Side-chain recognition of a response regulator domain by an antibody Fv

The target was a response regulatory domain-containing protein from Bacteroidota, used as the following sequence: MLSPLRILVAEDEDTNYLYLSALLTRFNHSVFRAVNGKEAVDFIRETDDVDLVLMDIKMPVLNGYDALKLIKKLKPYLPVVAQTAYALSDDEQNIRAAGFDGYIAKPIMKNQLVNIIDSIHKH

The starting antibody Fv had these heavy and light variable domains: VH: QVQLKESGPGLVAPSQSLSITCTVSGFSLTDYLVHWVRQPPGKGLEWLGVIFGSGMKYYNSALMSRLSINRDNSKSQVFLKLNSLQTDDTAIYYCARSEEKKRRYFDYWGQGTLVTVSA VL: DIQMTQSPASLSASVGETVTITCRASENVRDSVAWYQHKQGKSPQLLVYNADNLAEGVPSRFSGSGSGTQFSLKINSLQPEDFGSYYCQHYFSQTLTFGGGTKLEIK

Structure prediction before any mutation:
């Protein structure tokens, strides 16, 4: 069992958030929520108590790509993992080019979530 | 110079609501969080809650049904409201700022304001 | 909420003695623990953050240790100004919790 993390989940849909929160909390991770990219950026500006961001790419107000740029300016070493509707090759290229530290395709499965978190924080 | 100052009613009757204002200076509420903490007479410190710039609020779970925290960045003020007061809500109420790196431990505190809940 | 169980609740000691105060977290909080001194009539003051880092201006006779669920504050060679109350606090989860406090009194 790896050390528990403080994770910001940027997700505008309540059902998706509740599912992710339940999975993360099962492993003793502490979960915070942002409902759009602007809230995510504001949260990162306001506190250093975040170890990982799970960022939905498609969100209102400020999308995940734009939020990533601002977050990396504030905290260049903070891991940001993209959540995407599917793992098409175009999405993967755009995600890598944008500078996300990883991605998970929806629907997010327990094992994928554990594996990506372990991969990001074992380096 | 960083300062926080609580302003409250002093004496309030049971079943009424408590409203306290924390006025800050020397820093911006867009850059730092302000939390509420209280200490009942003869007892320890009890964290009450916080509001983030995103609008997210986190409250002490024992009090969350009665507690409301809001802020007005343009006035440099953070507000605490506690409803349905009981006599055991008597306490010194503090507002406290997160440490400079915005972690949730507190390096600057207000002087505190005593609120007594009594008939 | 994550609970912080602090012990002892009160402690009597003489100037020059060394004392240790402990906190147990109900869940793993990593190193996200702070310690405060609170003297009667004053606001709390930060002593230690991140479990073992001294806050600016805190005398080196204070030290913190621990990680996970077990934490300690040690005060070497007590001075008259060290008497008062001490609190641990975690800041790992959405909510924050203080320990119940330790009152340190002159023996």
């Amino acid at each position: 069992m790896l050390s528990p993390l403080r994770i910001l989940v940027a997700e505008d849909e309540d059902t998706n958030y509740l599912y992710l929160s339940a999975l993360l909390t099962r492993f003793n991770h502490s979960v915070f929520r942002a409902v759009n990219g602007k809230e995510a950026v504001d949260f990162i500006r306001e506190t250093d108590d975040v170890d990982l961001v799970l960022m939905d790419i498609k969100m209102p107000v400020l999308n995940g790509y734009d939020a990533l740029k601002l977050i990396k300016k504030l905290k260049p070493y903070l891991p940001v993992v993209a959540q995407t509707a599917y793992a098409l090759s175009d999405d993967e290229q755009n995600i890598r080019a944008a500078g996300f530290d990883g991605y998970i395709a929806k629907p997010i499965m327990k094992n994928q979530l554990v594996n990506i978190i372990d991969s990001i924080h074992k380096h | 110079q960083v300062q926080l100052k609580e302003s409250g009613p002093g004496l309030v009757a049971p079943s009424q609501s408590l409203s306290i204002t924390c006025t800050v200076s020397g820093f911006s509420l867009t850059d730092y969080l302000v939390h509420w903490v209280r200490q009942p007479p003869g007892k320890g410190l009890e964290w009450l809650g916080v509001i983030f710039g995103s609008g997210m609020k986190y409250y002490n779970s024992a009090l969350m049904s009665r507690l409301s925290i809001n802020r007005d960045n343009s006035k440099s003020q953070v507000f605490l409201k506690l409803n349905s007061l009981q006599t055991d809500d008597t306490a010194i109420y503090y507002c406290a700022r997160s440490e400079e790196k915005k972690r949730r431990y507190f390096d600057y505190w207000g002087q505190g304001t005593l609120v007594t809940v009594s008939a | 909420d994550i609970q912080m169980t602090q012990s002892p609740a009160s402690l009597s000691a003489s100037v020059g003695e060394t004392v240790t105060i402990t906190c147990r977290a109900s869940e793993n909080v990593r190193d996200s623990v702070a310690w405060y001194q609170h003297k009667q009539g004053k606001s709390p003051q930060l002593l230690v953050y991140n479990a073992d880092n001294l806050a600016e201006g805190v005398p080196s006779r204070f030290s913190g240790s621990g990680s996970g669920t077990q934490f300690s504050l040690k005060i070497n060679s007590l001075q008259p100004e060290d008497f008062g109350s001490y609190y641990c606090q975690h800041y790992f989860s959405q909510t924050l919790t203080f320990g119940g406090g330790t009152k340190l009194e002159i023996k």

Numbering is sequential along each chain; antibody residues are labelled heavy or light, and all others belong to the target. Every structure and change in binding described here came from computation, not experiment.

The site spanned a helix bearing Glu39, Asp42, Phe43 and Glu46, the following loop with Thr47, Asp48, Asp49 and Asp51, and a neighbouring surface formed by Pro4 to Arg6 and Ser30 to Arg33. The heavy chain covered the helix and most of the acidic loop, while the light chain lay against Pro4 and the strands. The starting design served as the initial running best.

Trial 1 combined heavy p.Leu33Tyr and p.Met56Phe, and predicted binding was weaker. Heavy Tyr33 rested against Glu46 as the leucine had, but heavy Phe56 touched only Phe43, whereas the methionine had also reached Arg33. New hydrogen bonds to Glu46 formed elsewhere, while its salt bridge with heavy Arg71 disappeared. The two rigid rings may have fitted less well than the aliphatic chains they replaced.

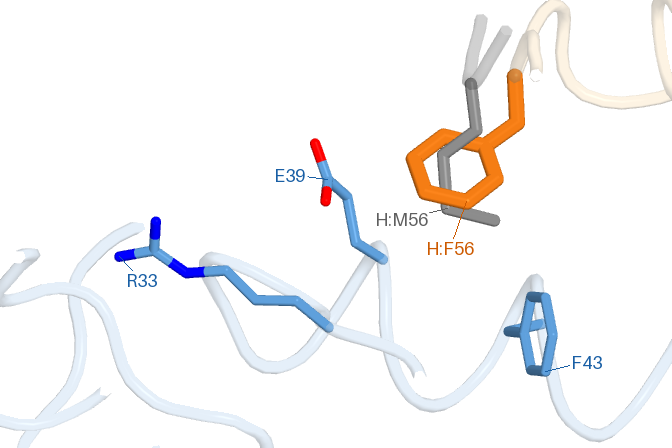
Heavy p.Met56Phe near Arg33, Glu39 and Phe43, with the old binder laid onto the new pose; old side chains are gray, new ones orange and target residues blue. Only one of the repeated predictions is pictured each time, with dashes for its possible hydrogen bonds; the text goes by what most predictions agree on, which may be fewer bonds.

In trial 2, light p.Arg30Asn with p.Gln94Phe was predicted to impair binding greatly. The complex could not be modelled reliably, so the new contacts were unknown. Light Arg30 had packed against Pro4, hydrogen-bonded to its backbone and formed a salt bridge with Asp51; light Gln94 had hydrogen-bonded to the backbone of Val31. Asparagine is short and neutral, and a phenyl ring offers no conventional hydrogen bond, so either substitution could have cost an anchor.

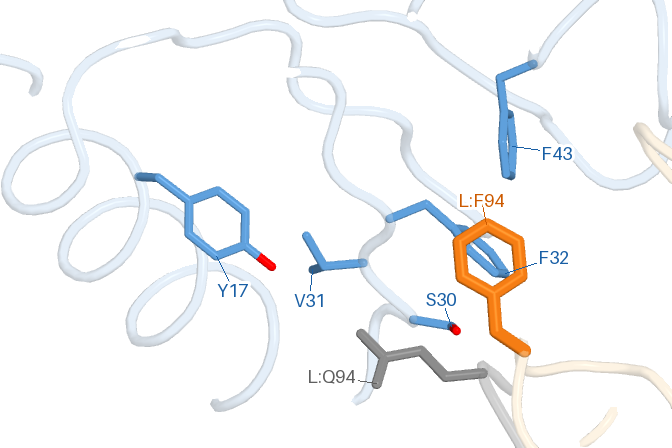
Light p.Gln94Phe near Val31 and Phe32, laid onto the earlier design's pose.

Trial 3 paired heavy p.Leu33Val with light p.Arg30Val and came out far behind in the prediction. Again no dependable pose emerged. Valine shortened the heavy-chain residue that had touched Glu46, and on the light chain it supplied neither the reach nor the charge needed to pair with Asp51.

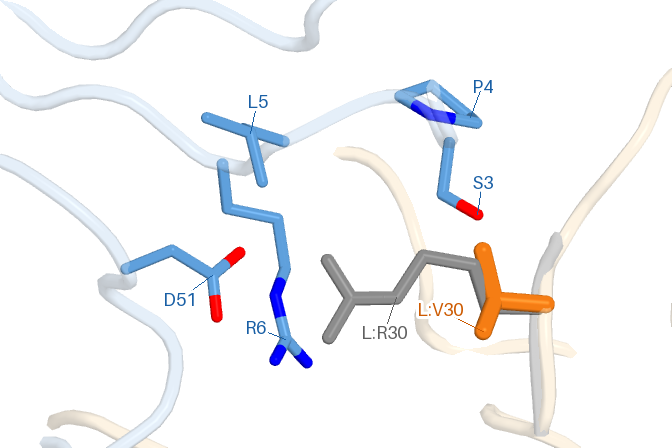
Light p.Arg30Val near Pro4, Arg6 and Asp51, laid onto the earlier design's pose.

With heavy p.Arg103Asn and light p.Arg30Phe in trial 4, predicted affinity was much lower. The binding geometry was uncertain. Heavy Arg103 had lain against Asp49, so the pair removed two positive charges facing the acidic loop. A phenylalanine might stack on Pro4, but could not reproduce the arginine's polar bonds.

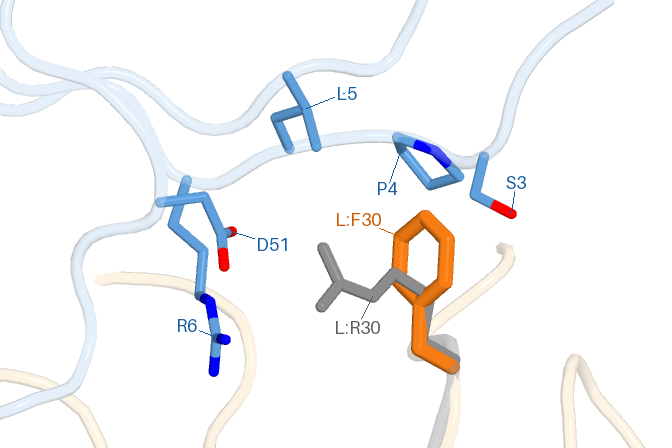
Light p.Arg30Phe near Pro4, Arg6 and Asp51, laid onto the earlier design's pose.

Trial 5 introduced heavy p.Phe52Ile, heavy p.Tyr58His and light p.Ser93Ile, which together were expected to reduce affinity sharply. No trustworthy pose was obtained. Heavy Phe52 had packed against Phe43 and Thr47, and heavy Tyr58 against Phe32, while light Ser93 only grazed Ser30 and Phe32. Less aromatic cover over the target's phenylalanines, or crowding by the light-chain isoleucine, could have been responsible.

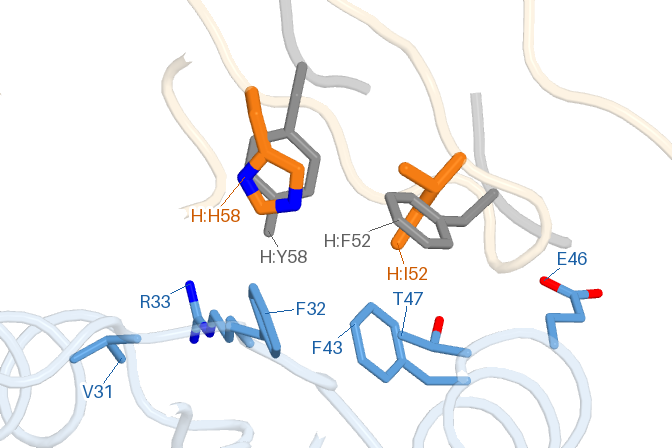
Heavy p.Phe52Ile and p.Tyr58His near Phe32, Phe43 and Thr47.

Heavy p.Phe52Tyr and p.Ser54Ala, in trial 6, left predicted binding essentially unchanged. Heavy Tyr52 kept the contact with Phe43 but not Thr47. Heavy Ala54 packed against Asp42, where the serine had met Glu39, and its backbone hydrogen-bonded to Glu46. Keeping one residue aromatic and the other small appeared tolerable, but the running best was not replaced.

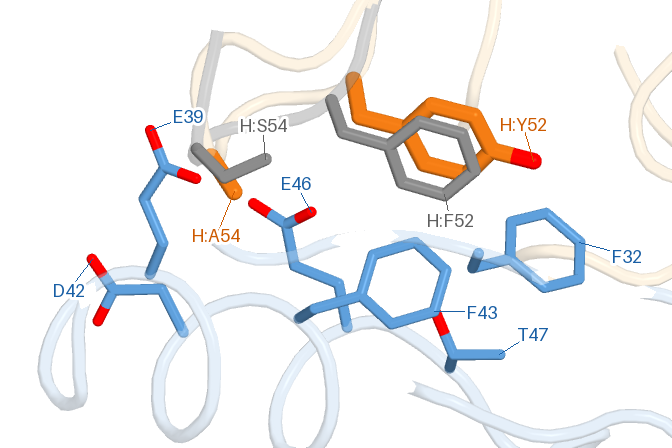
Heavy p.Phe52Tyr and p.Ser54Ala near Asp42, Phe43, Glu46 and Thr47.

Trial 7 joined heavy p.Leu33Gln to p.Gly53Ala, and predicted binding was stronger. Heavy Gln33 only brushed Glu46, against which the leucine had packed, and heavy Ala53 preserved the glycine's backbone hydrogen bond to it. Heavy Ser54 gained a hydrogen bond to Glu46 and heavy Met56 reached Glu39, although the heavy Arg71 salt bridge was lost. Glutamine may have suited the charged surroundings, and alanine may have steadied the loop. Both substitutions entered the running best.

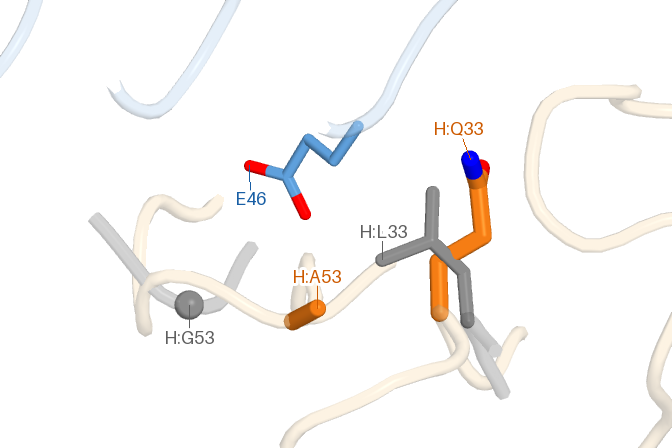
Heavy p.Gly53Ala and p.Leu33Gln near Glu46, with the old binder laid onto the new pose.

In trial 8, heavy p.Ser54Gly with light p.Asn28Ser and p.Arg30Lys fell far behind in the prediction. Heavy Gly54 kept the backbone bond to Glu46 but lost the side-chain bond and the packing against Asp42. Light Ser28 still touched Pro4. Light Lys30 bonded to the Pro4 backbone, yet neither packed on that residue nor paired with Asp51. Positive charge alone thus seemed a poor stand-in for arginine's longer, flat-ended side chain, though the other substitutions may have contributed.

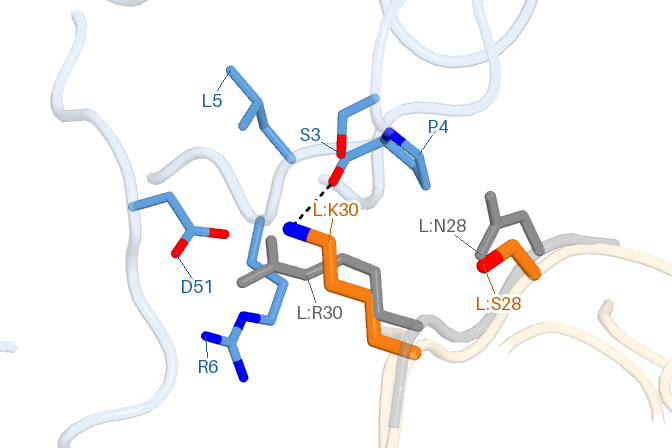
Light p.Arg30Lys and p.Asn28Ser near Pro4, Arg6 and Asp51.

Trial 9 brought together heavy p.Met56Leu and light p.Tyr91Asp and was predicted to improve binding. Heavy Leu56 packed against Glu39 and Phe43 just as the methionine had. Light Tyr91 had scarcely met Arg6 and Asp49, whereas light Asp91 hydrogen-bonded to Arg6 through its own backbone. Light Gln94 gained a bond to the Arg33 backbone, and light Ser32 lost one to Arg6. A less flexible hydrophobic chain, or negative charge near Arg6, could have helped, although the aspartate formed no salt bridge. Both were carried forward.

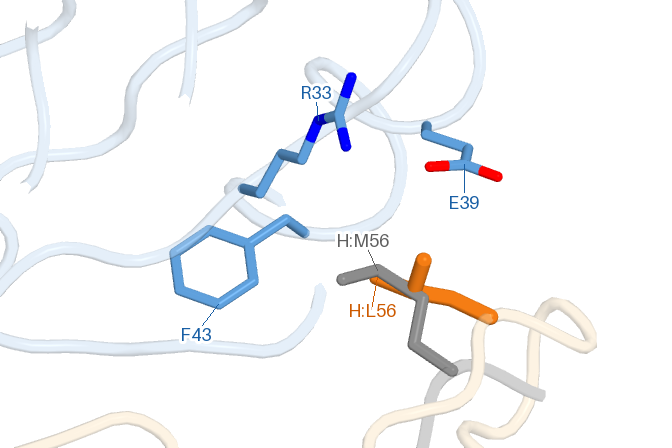
Heavy p.Met56Leu near Arg33, Glu39 and Phe43.

For heavy p.Arg103Asp with light p.Phe92Gln, in trial 10, predicted affinity was far lower. The variant could not be placed with confidence. In the running best, heavy Arg103 formed a salt bridge with Asp49, an attraction that aspartate would be expected to turn into repulsion. Light Phe92 had covered Pro4, Arg6 and Ser30, a surface for which glutamine offered no ring.

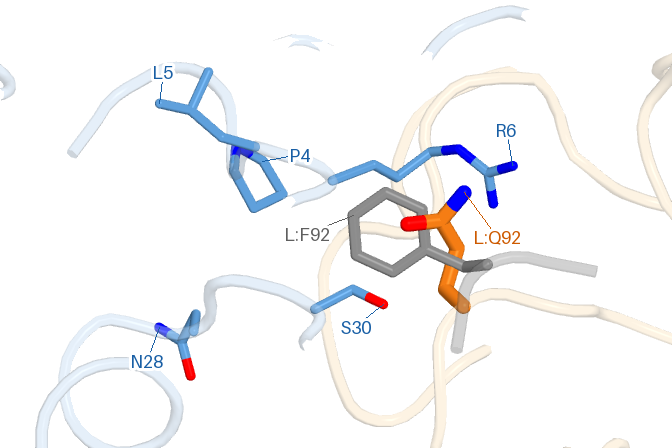
Light p.Phe92Gln near Pro4, Arg6 and Ser30, laid onto the earlier design's pose.

Trial 11 made light p.Asp91Glu, p.Phe92Tyr and p.Ser93Trp, and predicted binding was much weaker. The pose was again unresolved. All three side chains grew in a segment whose backbone had hydrogen-bonded to Arg6 and Ser30. Crowding at this close approach was plausible, particularly from tryptophan, but could not be pinned on one residue.

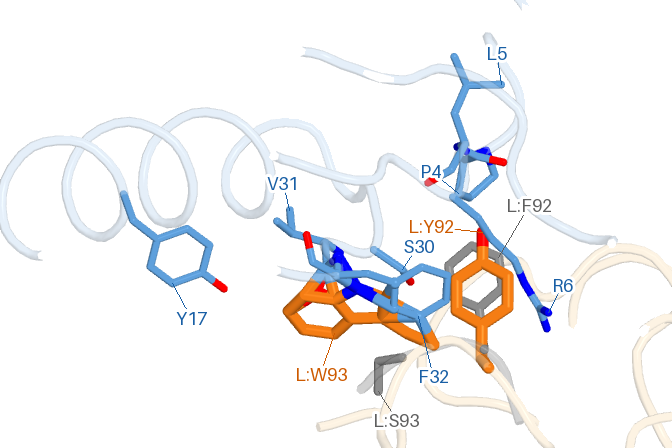
Light p.Ser93Trp and p.Phe92Tyr near Pro4, Arg6, Ser30 and Phe32.

Heavy p.Phe52Leu and p.Arg103Tyr, tested in trial 12, were expected to reduce affinity substantially. Heavy Leu52 retained the contacts with Phe43 and Glu46, but heavy Tyr103 made only glancing contact with Asp49 in place of a salt bridge. Hydrogen bonds from heavy Gln33 to the Glu46 backbone and from light Gln94 to the Arg33 backbone also vanished. The missing charge pair was a likely cost, possibly compounded by the loss of a ring beside Phe43.

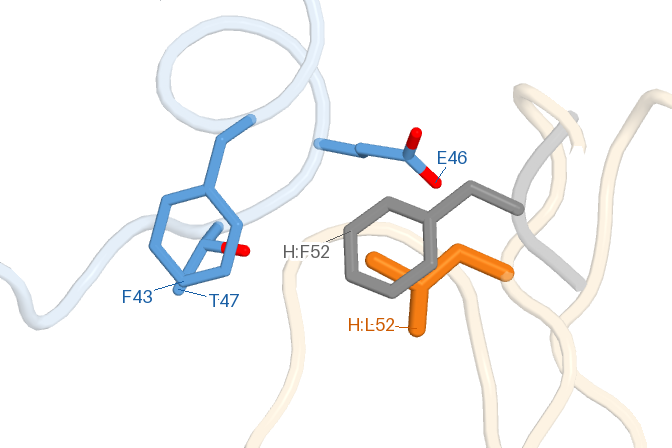
Heavy p.Phe52Leu near Phe43, Glu46 and Thr47.

Trial 13 combined heavy p.Phe52His with light p.Glu27Arg and p.Ser93Arg and was predicted to impair binding severely. Heavy His52 kept the old packing and added a hydrogen bond to Glu46. Both light-chain arginines engaged target Asn28, and light Arg93 also packed against Ser30, where their predecessors had made only marginal contacts. However, heavy Gln33 and heavy Ala53 lost their bonds to Glu46. The new contacts may have come at the expense of the fit along the helix.

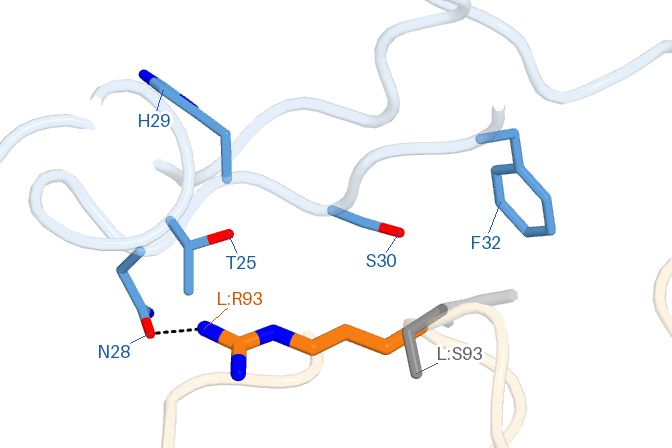
Light p.Ser93Arg near target Asn28, Ser30 and Phe32.

In trial 14, heavy p.Lys102Arg with light p.Phe92Ile came out far behind in the prediction. Heavy Arg102, like the lysine, only skimmed Glu46 and Asp48, and it no longer touched Thr47. Light Ile92 kept the backbone bonds to Arg6 and Ser30 but packed only against Arg6, leaving Pro4 and Ser30. This suggested that the broad phenyl ring mattered beyond the backbone bonds of that position.

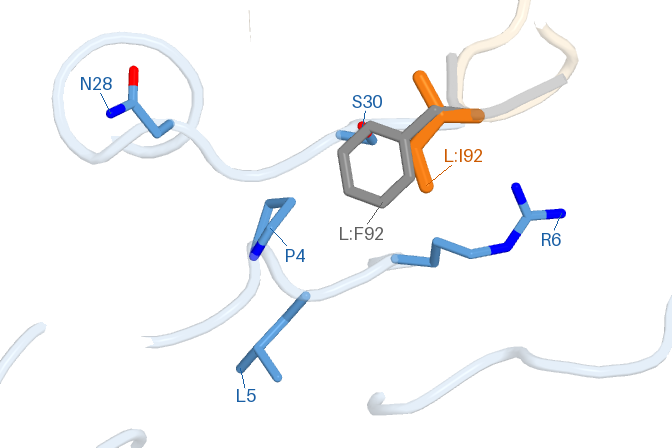
Light p.Phe92Ile near Pro4, Arg6 and Ser30.

Trial 15 paired heavy p.Phe52Tyr with p.Leu56Lys, and predicted affinity dropped steeply. Heavy Tyr52 preserved the contacts with Phe43 and Glu46. Heavy Lys56 formed a salt bridge with Glu39 but gave up the leucine's packing against Glu39 and Phe43, and heavy Gln33, heavy Tyr58 and light Gln94 lost bonds to the target backbone. Because the tyrosine had been tolerated in trial 6, albeit in another background, the lysine was the likelier cause: a surface ion pair may not have repaid the lost hydrophobic contact.

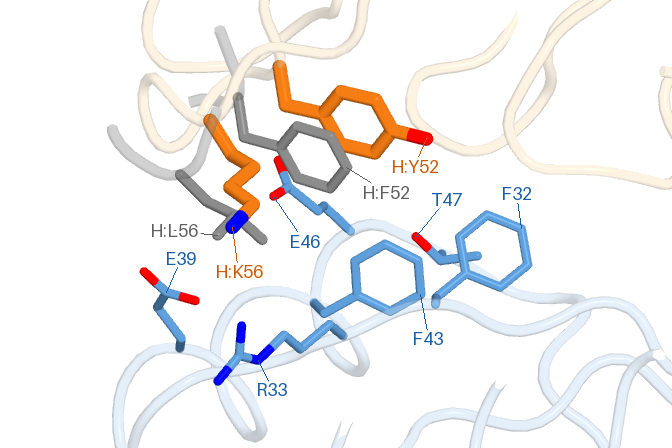
Heavy p.Phe52Tyr and p.Leu56Lys near Arg33, Glu39, Phe43 and Glu46.

Trial 16 introduced heavy p.Glu99Arg with light p.Asp31Asn and p.Leu96Pro, a set expected to enhance affinity. None of these positions touched the target consistently before or after, and the only new feature was the approach of heavy Lys102 to the like-charged Lys75. Contacts therefore did not explain the result. A more positive antibody might suit the acidic site, or the proline might have shaped its loop. All three joined the running best.

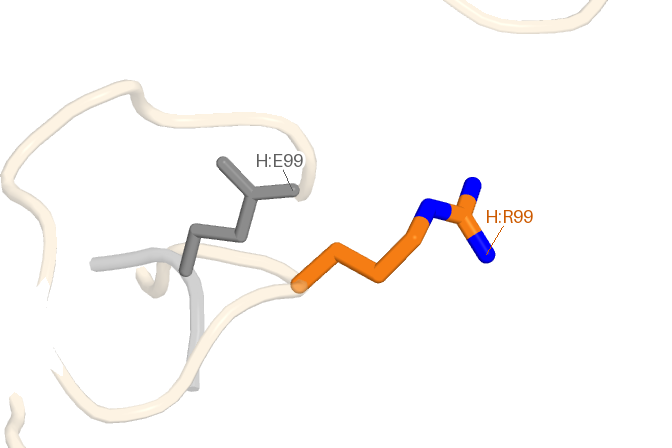
Heavy p.Glu99Arg, with no target residue close enough to be drawn.

That design was the best overall, with a confidently modelled interface and far stronger predicted binding than the start. It carried heavy p.Leu33Gln, p.Gly53Ala, p.Met56Leu and p.Glu99Arg, and light p.Asp31Asn, p.Tyr91Asp and p.Leu96Pro.

Its sequences were: VH: QVQLKESGPGLVAPSQSLSITCTVSGFSLTDYQVHWVRQPPGKGLEWLGVIFASGLKYYNSALMSRLSINRDNSKSQVFLKLNSLQTDDTAIYYCARSREKKRRYFDYWGQGTLVTVSA VL: DIQMTQSPASLSASVGETVTITCRASENVRNSVAWYQHKQGKSPQLLVYNADNLAEGVPSRFSGSGSGTQFSLKINSLQPEDFGSYYCQHDFSQTPTFGGGTKLEIK

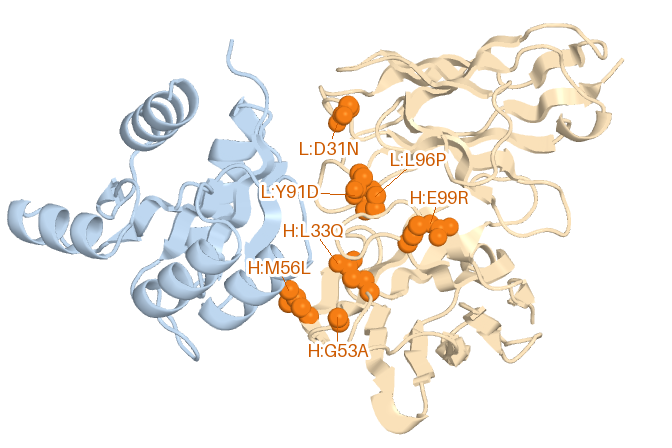
The whole final complex, with the target pale blue, the binder pale orange and the side chains that differ from the start as orange spheres.

Because substitutions were always made in groups, the preferences of single positions remained inferences. Along the helix, the predictions favored hydrophobic cover for Phe43, from a six-membered aromatic ring at heavy 52, leucine at heavy 56 and tyrosine at heavy 58, with Glu46 hydrogen-bonded by heavy Gln33 and the small heavy Ala53 and Ser54. At the acidic loop they favored arginine at heavy 103 for Asp49 and at light 30 for Asp51 and Pro4. Against Pro4, Arg6 and Ser30 they favored phenylalanine at light 92, followed by a small residue at light 93. They disfavored designs that replaced either arginine, even with lysine at light 30, that shrank the rings at heavy 52 or light 92, that enlarged light 93, or that traded packing at heavy 56 for a salt bridge.